# Mutating a minibinder against a Pseudoalteromonas HEPN domain

The target was a HEPN domain-containing protein from an unclassified Pseudoalteromonas.

Target sequence: MKDEKYISLVCDCLLAFQMLEEGLKILIIGSYEIIAKSTPEEIDFKFDYGSIDDLALKMLIKKYIAVTSNNELIQALKSKDLTKWRNFFAHNAFHHELMKRNSKSQYTEHSYEDLMLVREKIHRLNNDLTKEVIKLRKVKDSI

Starting minibinder: EKSVFEILLEKFKKYFKEYAPLFGDEEEIKKLLRRFKRFLRNIFGGDDEFDEELEEFFEEFLD

Computed backbone of the complex, before any changes:
């Protein structure tokens, strides 16, 4: 049961990171669409939407920061531990847990408390991004 | 005993409802589901049987 609670929390964090990455993609693409629509005819603004879909979180944050004026969200996204945690959940979390179950290996584990803090941080970011998506859609609809 | 995969699918349904405002229309939802499928394949290592389970889940989910 302790292992089940830990796995459940890892799953929560992993899904929260997926929602964060999707929200960033939506915001970047939506911002570029507004820019393209607002660009004078004399300027041929083009961008490759497909290039956004494959970007790692660090690059998604960089591109979103370049098009947003929400300074509080910018500072929250610049947390240096964010990409380290995302990499842990995407690449290591389940393999680490499986190795622990099947053998005595000395892998670094993150505490339940640390995972809970990360979960809350990402949920807060996702809520803020959702608000930004709603605002972006209103702008897009008005032009 | 639920597998990690089953736990993730159950939680995905819950998270999708919580963050539904993030997804504005059917096209954005389909993009999310396609990306999430790819993500699960990368984590769990896909094979034909695994891919069939994913397709069944997402077909049920979209209904």
């Amino acid at each position: 049961m302790k292992d089940e609670k830990y796995i459940s929390l890892v799953c929560d964090c992993l899904l929260a990171f997926q929602m964060l990455e999707e929200g960033l993609k939506i915001l970047i693409i939506g911002s570029y669409e507004i820019i393209a629509k607002s660009t004078p005819e004399e300027i041929d603004f083009k961008f490759d939407y497909g290039s956004i879909d494959d970007l790692a979180l660090k690059m998604l944050i960089k591109k979103y920061i370049a098009v947003t004026s929400n300074n509080e969200l910018i500072q929250a996204l610049k947390s240096k531990d964010l990409t380290k945690w995302r990499n842990f959940f995407a690449h290591n979390a389940f393999h680490h847990e499986l190795m622990k179950r099947n053998s005595k290996s000395q892998y670094t584990e993150h505490s339940y408390e640390d995972l809970m803090l990360v979960r809350e941080k990402i949920h807060r970011l996702n809520n803020d991004l959702t608000k930004e998506v709603i605002k972006l859609r209103k702008v897009k609809d008005s032009i | 005993e639920k597998s990690v995969f089953e736990i993730l699918l159950e939680k995905f349904k819950k998270y999708f409802k919580e963050y539904a405002p993030l997804f504005g229309d059917e096209e954005e939802i389909k993009k999310l589901l396609r990306r999430f499928k790819r993500f699960l394949r990368n984590i769990f290592g896909g094979d034909d049987e695994f891919d069939e389970e994913l397709e069944e889940f997402f077909e049920e989910f979209l209904d």

All structures and binding effects described here were predicted rather than measured, and may be mistaken.

## S3->T

Binder S3 lay in the loop before helix 1 and had no lasting contact with the target. The mutation was predicted to be neutral, so the starting design remained the baseline. Threonine also stayed clear of the target, which probably left its extra methyl group with nothing to contribute.

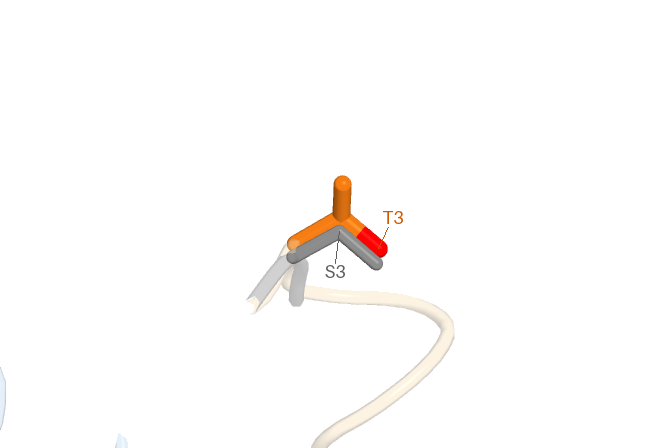
S3->T is shown with no target residue near enough to draw; in the close-ups, old side chains are gray, new ones orange and target residues blue. In every panel, a dashed line is a polar contact in that particular model; the text goes by what most predictions agree on, which may be fewer bonds.

## N42->K

N42, in binder helix 2, had no persistent partner on the target. The lysine variant ranked about level with the baseline and was not kept. The longer, charged side chain found no partner either, and a contact between binder F23 and target M19 disappeared at no evident cost.

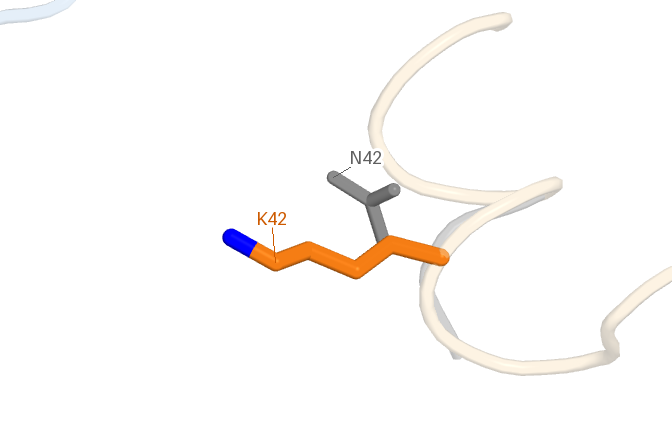
N42->K, with no target residue within drawing range.

## P21->I

Binder P21, in helix 1, hydrogen-bonded through its backbone to target R137. With isoleucine there, the modelled interface was essentially unchanged, and proline stayed. The hydrogen bond survived, as might be expected of an interaction that does not use the side chain.

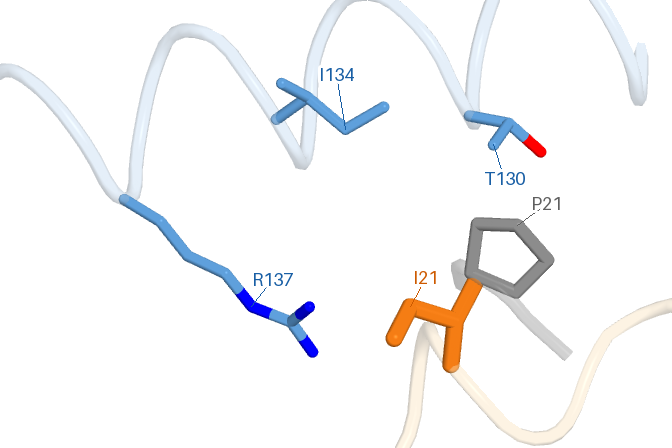
P21->I beside target T130, I134 and R137.

## I7->F/L8->W/G24->Y

In binder helix 1, I7 rested against target C11, and L8 against target C11, L15 and F94. Binder G24, in the following loop, only grazed target R137. The combination was predicted to be deleterious and was discarded. The variant could not be placed reliably on the target, so its contacts were unknown. Large aromatic rings may have crowded the patch around target C11, or the loop may have needed glycine's flexibility.

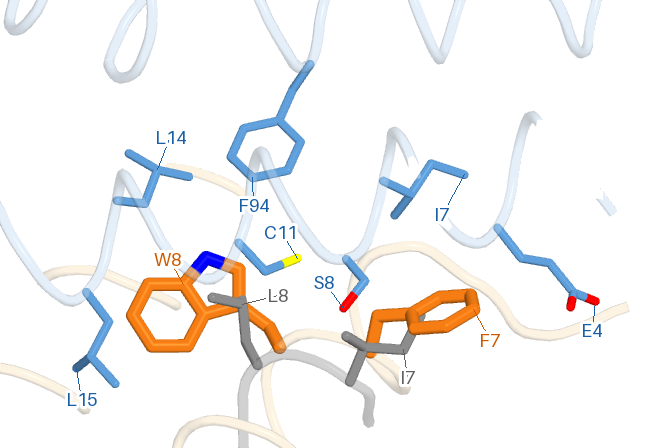
I7->F and L8->W with target E4, I7, S8, C11, L14, L15 and F94.

## L8->Q/F16->H/F39->K

Besides L8, this variant replaced binder F16, which brushed target M19 from helix 1, and F39, which lay against target L14 and Q18 from helix 2. It ranked worse and was dropped. Again, no dependable binding arrangement emerged. Polar or charged groups are costly to bury, so putting them in place of hydrophobic side chains plausibly disrupted the binding face, although no single mutation could be blamed.

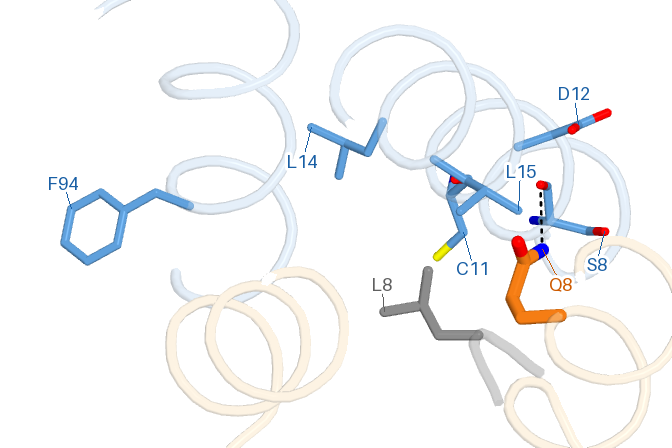
L8->Q with target S8, C11, D12, L14, L15 and F94.

## Y15->F

Y15, in binder helix 1, hydrogen-bonded to target D12 and H123 and lay against both, as well as target L15, A16 and M19. Removing its hydroxyl was predicted to be neutral, and the baseline stood. Phenylalanine lost the hydrogen bonds and the H123 contact but kept the remaining packing. This suggested that the hydrogen bonds had offered little net gain over those the same groups could make with water.

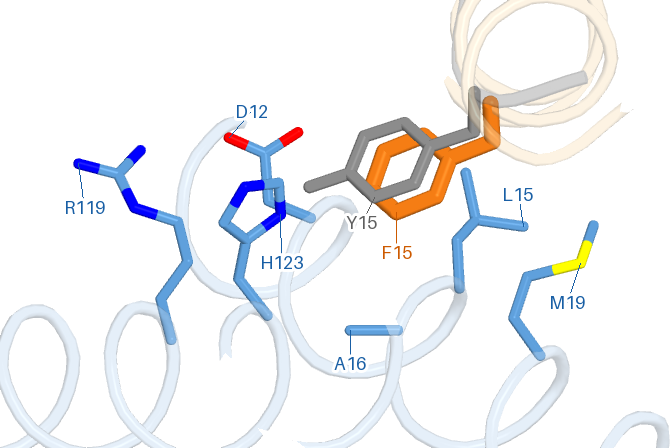
Y15->F among target D12, L15, A16, M19, R119 and H123.

## F5->L

Binder F5 belonged to helix 1 but did not consistently touch the target. The leucine variant ranked better and became the baseline. Leucine made no regular target contact either, so the contacts did not explain the gain; an effect on the binder's own packing was one possibility.

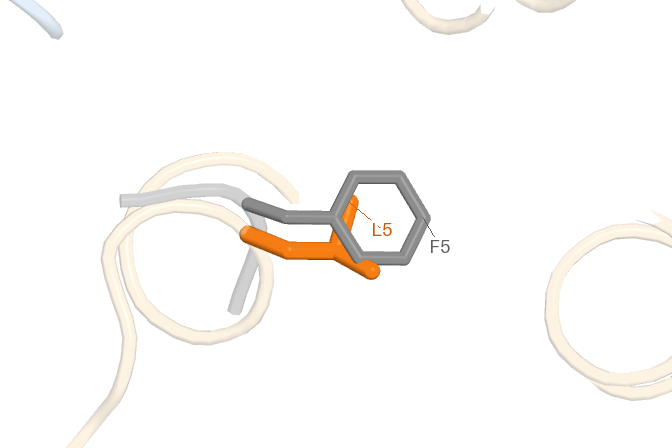
F5->L, with no target residue close enough to appear.

## F44->H/G45->H

Neither binder F44, at the end of helix 2, nor G45, in the next loop, had a stable target contact. The modelled interface deteriorated with the paired histidines, and they were rejected. H44 reached target F94 and H45 found no partner, while binder Y15 lost its packing against target D12 and its interactions with H123. Replacing a hydrophobic ring and a flexible glycine at the turn may have unsettled the binder's fold.

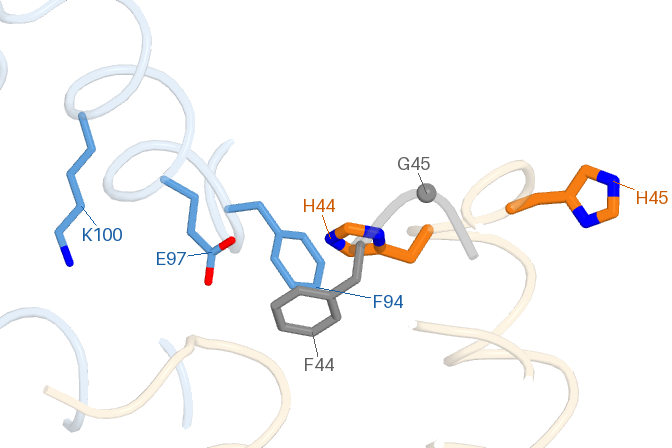
F44->H and G45->H near target F94, E97 and K100.

## F12->L/F36->Y

Binder F12, in helix 1, covered target L15 and M19, while F36 met target L15 from helix 2. These mutations were predicted to be deleterious together and were not retained. L12 no longer reached M19, whereas Y36 extended to target Q18 and M19. Binder Y15 also lost target H123, and binder R35 its packing against target E22. A smaller side chain and an added hydroxyl may have suited this hydrophobic area less well than the original rings.

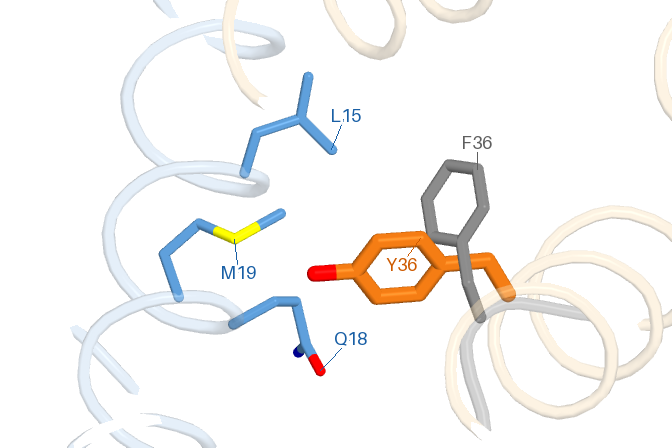
F36->Y facing target L15, Q18 and M19.

## F23->G/L32->I

Binder F23, in the loop after helix 1, touched target M19, and L32, in helix 2, leaned on target E22. The variant ranked much the same as the baseline, which was retained. G23 only skimmed target I26 and R137, while I32 preserved the E22 contact. Binder F12 lost target M19 and binder Y15 lost target H123, so those same losses were unlikely to explain the preceding result on their own.

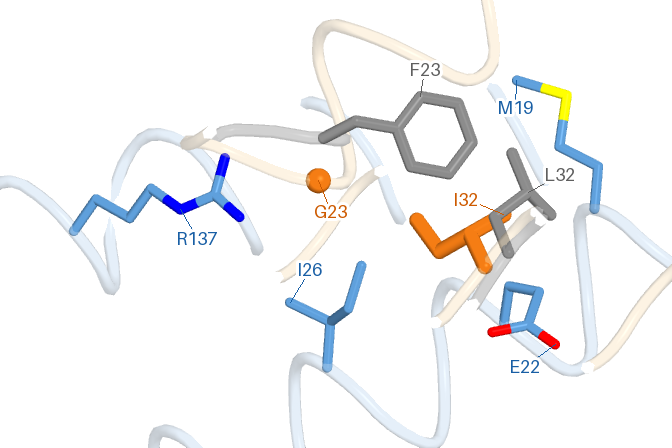
F23->G and L32->I with target M19, E22, I26 and R137.

## P21->G/L32->A

In the baseline, binder P21 touched target T130 in addition to its backbone bond to R137, and L32 still met target E22. The modelled interface improved greatly, and both mutations entered the baseline.

G21 kept the backbone bond and A32 the E22 contact. Binder E28 gained packing against target I26, binder R38 a salt bridge to target D53, and binder Y15 a hydrogen bond to target D12, although binder L22 lost target V133. Smaller residues may have let the helices settle more favorably, which would fit the lack of benefit from isoleucine at either position. Neither mutation was tested alone.

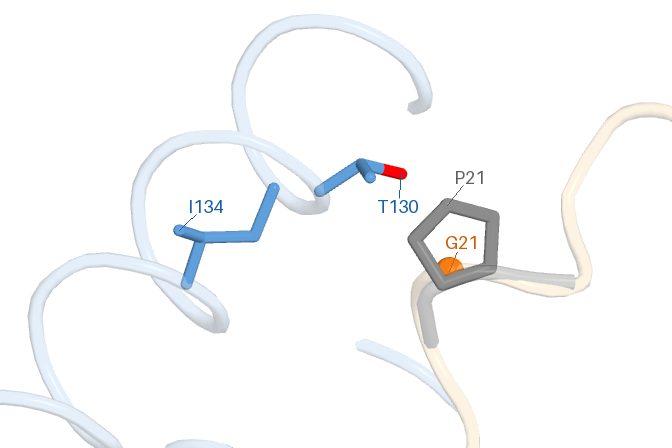
P21->G next to target T130 and I134.

## F50->K

F50 sat in binder helix 3, with no sustained target contact. Lysine was predicted to be deleterious on this baseline, so phenylalanine remained. K50 did not engage the target either. Binder L8 gained target L14 and binder F36 gained target Q18, but the recently acquired contacts of binder E28 with target I26 and binder R38 with target D53 vanished. Any effect was presumably indirect.

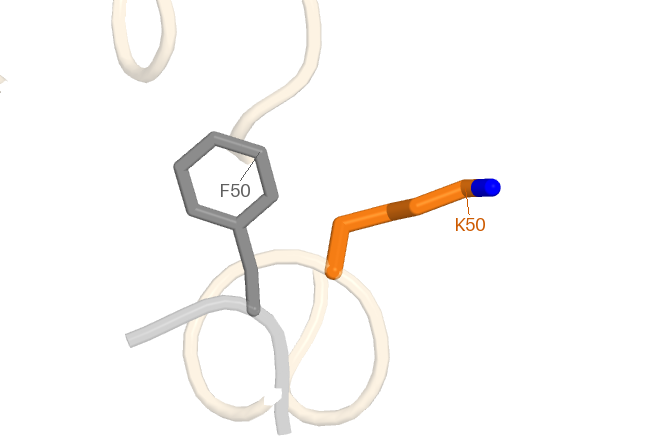
F50->K, with no target residue near enough to display.

## S3->T/Y15->L/F39->L

Binder S3 still had no target partner. Y15 hydrogen-bonded to target D12 and lay against target D12, L15 and A16, while F39 contacted target L14, Q18 and A90. The variant ranked better, and all three mutations were carried forward.

T3 remained away from the target. Binder L15 gave up the hydrogen bonds and nestled against target L15 and M19, and L39 retained target L14 and Q18. Binder L8 gained target L14, and binder L22 gained target M19 and V133. Since S3->T had been neutral earlier, the leucines were the likelier contributors, perhaps fitting the hydrophobic surface more compactly than the rings had.

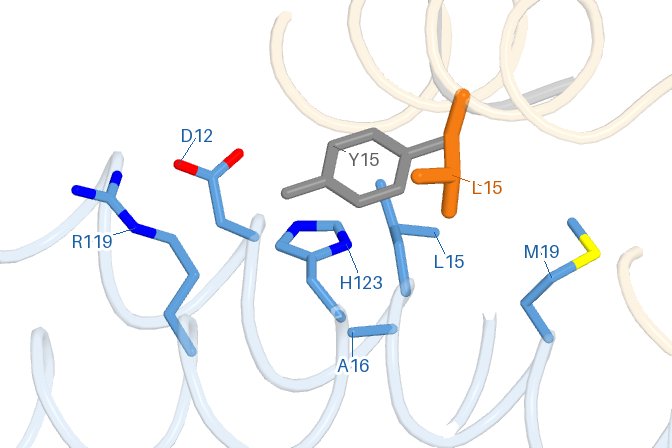
Y15->L among target D12, L15, A16, M19, R119 and H123.

## F50->K with T3, L15 and L39 in place

Binder F50, still without a regular target contact, was again changed to lysine. This time the mutation was predicted to be beneficial, and it joined the baseline.

K50 itself stayed out of the interface. Binder I7, L15 and F16 gained target S8, A16 and M19, respectively, while binder L8 lost target L14 and F94 and binder K11 lost target C11. These shifts gave no clear explanation. The opposite outcomes suggested dependence on the surrounding sequence, or uncertainty in the predictions, rather than a general preference for lysine.

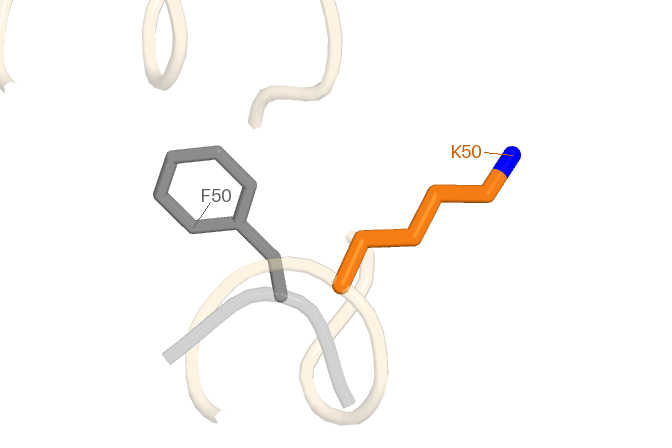
F50->K in the updated binder, with no target residue in drawing range.

## G21->H/R35->K/F36->Q

Binder G21 made the backbone bond to target R137. In helix 2, R35 lay along target E22 and K25 and formed salt bridges to target E22 and D53, while F36 covered target L15, Q18 and M19. The modelled interface deteriorated sharply, and the variant was discarded.

H21 preserved the backbone bond. K35 kept the D53 bridge but lost E22, while remaining near the like charge of K25. Q36 hydrogen-bonded to Q18 but abandoned target L15 and M19, and binder F16 also lost M19. Reduced hydrophobic cover and poorer charge pairing were plausible causes, though added bulk at position 21 could also have contributed.

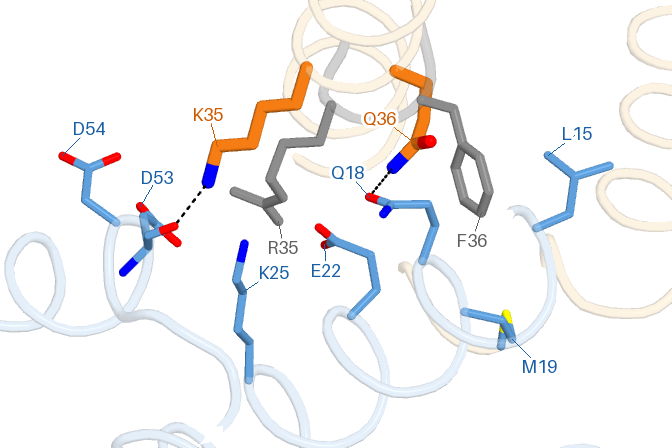
R35->K and F36->Q with target L15, Q18, M19, E22, K25, D53 and D54.

## R38->K/N42->K/F61->M

Binder R38, in helix 2, now formed a salt bridge to target D54, and the backbone of N42 hydrogen-bonded to target R101. F61, in binder helix 3, had no steady partner. The set was predicted to be neutral and was not adopted.

K38 lost the bridge, K42 only grazed target H91, L98 and R101, and M61 stayed clear. Binder L8 and F44 gained target F94 and binder V4 gained target I7, while binder I7 lost target C11. Either the lost polar interactions mattered little or the new packing offset them.

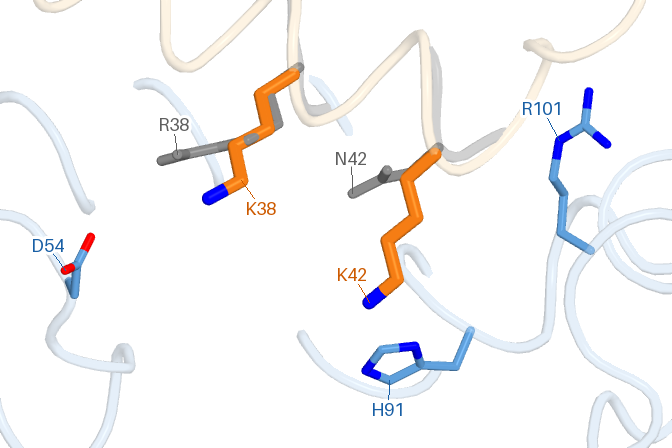
R38->K and N42->K near target D54, H91 and R101.

## N42->K/D51->E

Binder N42 retained its backbone bond to target R101, and D51, in helix 3, had no persistent target contact. The variant ranked about equally, leaving the baseline unchanged. K42 kept the backbone bond, and E51 preserved the negative charge without engaging the target. Neither side chain appeared to add anything useful.

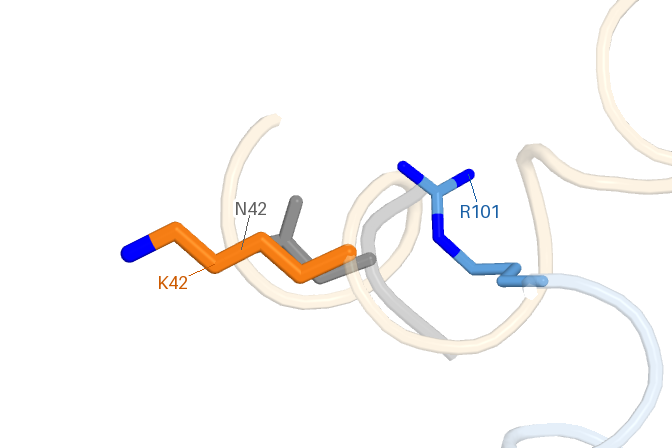
N42->K beside target R101.

## The resulting design

The best design carried S3->T/F5->L/Y15->L/P21->G/L32->A/F39->L/F50->K. It ranked far better than the starting sequence, and its interface was predicted with confidence.

Final minibinder: EKTVLEILLEKFKKLFKEYAGLFGDEEEIKKALRRFKRLLRNIFGGDDEKDEELEEFFEEFLD

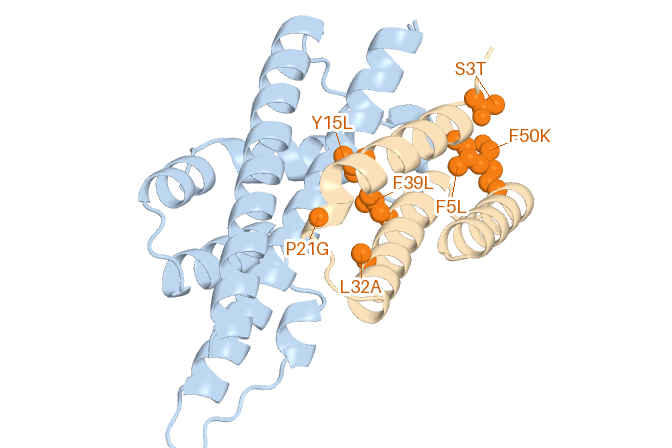
The final complex, with the target in pale blue, the binder in pale orange and side chains that differ from the start as orange spheres.

## What the predictions favor for this target

The predictions favored hydrophobic cover over target C11, L14, L15 and M19, extending to F94. Binder I7, L8, F12, L15 and F16 supplied it from helix 1, and F36, L39 and I43 from helix 2. Leucines served well together at positions 15 and 39, and the hydrogen bonds of binder Y15 appeared dispensable. Binder Y19 and L22 extended the interface along the target helix bearing H123, T130 and V133, though neither was varied.

Around this center, the favored design paired binder R35 with target E22 and D53, and binder E28 with target R137; the bridge from binder R38 to target D54 seemed less essential. Small residues at binder positions 21 and 32 accompanied the only large gain, with the backbone at 21 still bonded to target R137.

The combinations to avoid included those placing large aromatics at binder positions 7, 8 and 24, polar groups at 8, 16, 36 or 39, or histidines at 44 and 45, although these mutations were only tested in groups. Positions outside the interface, such as 5 and 50, also shifted the predictions and are best judged in the sequence that will carry them.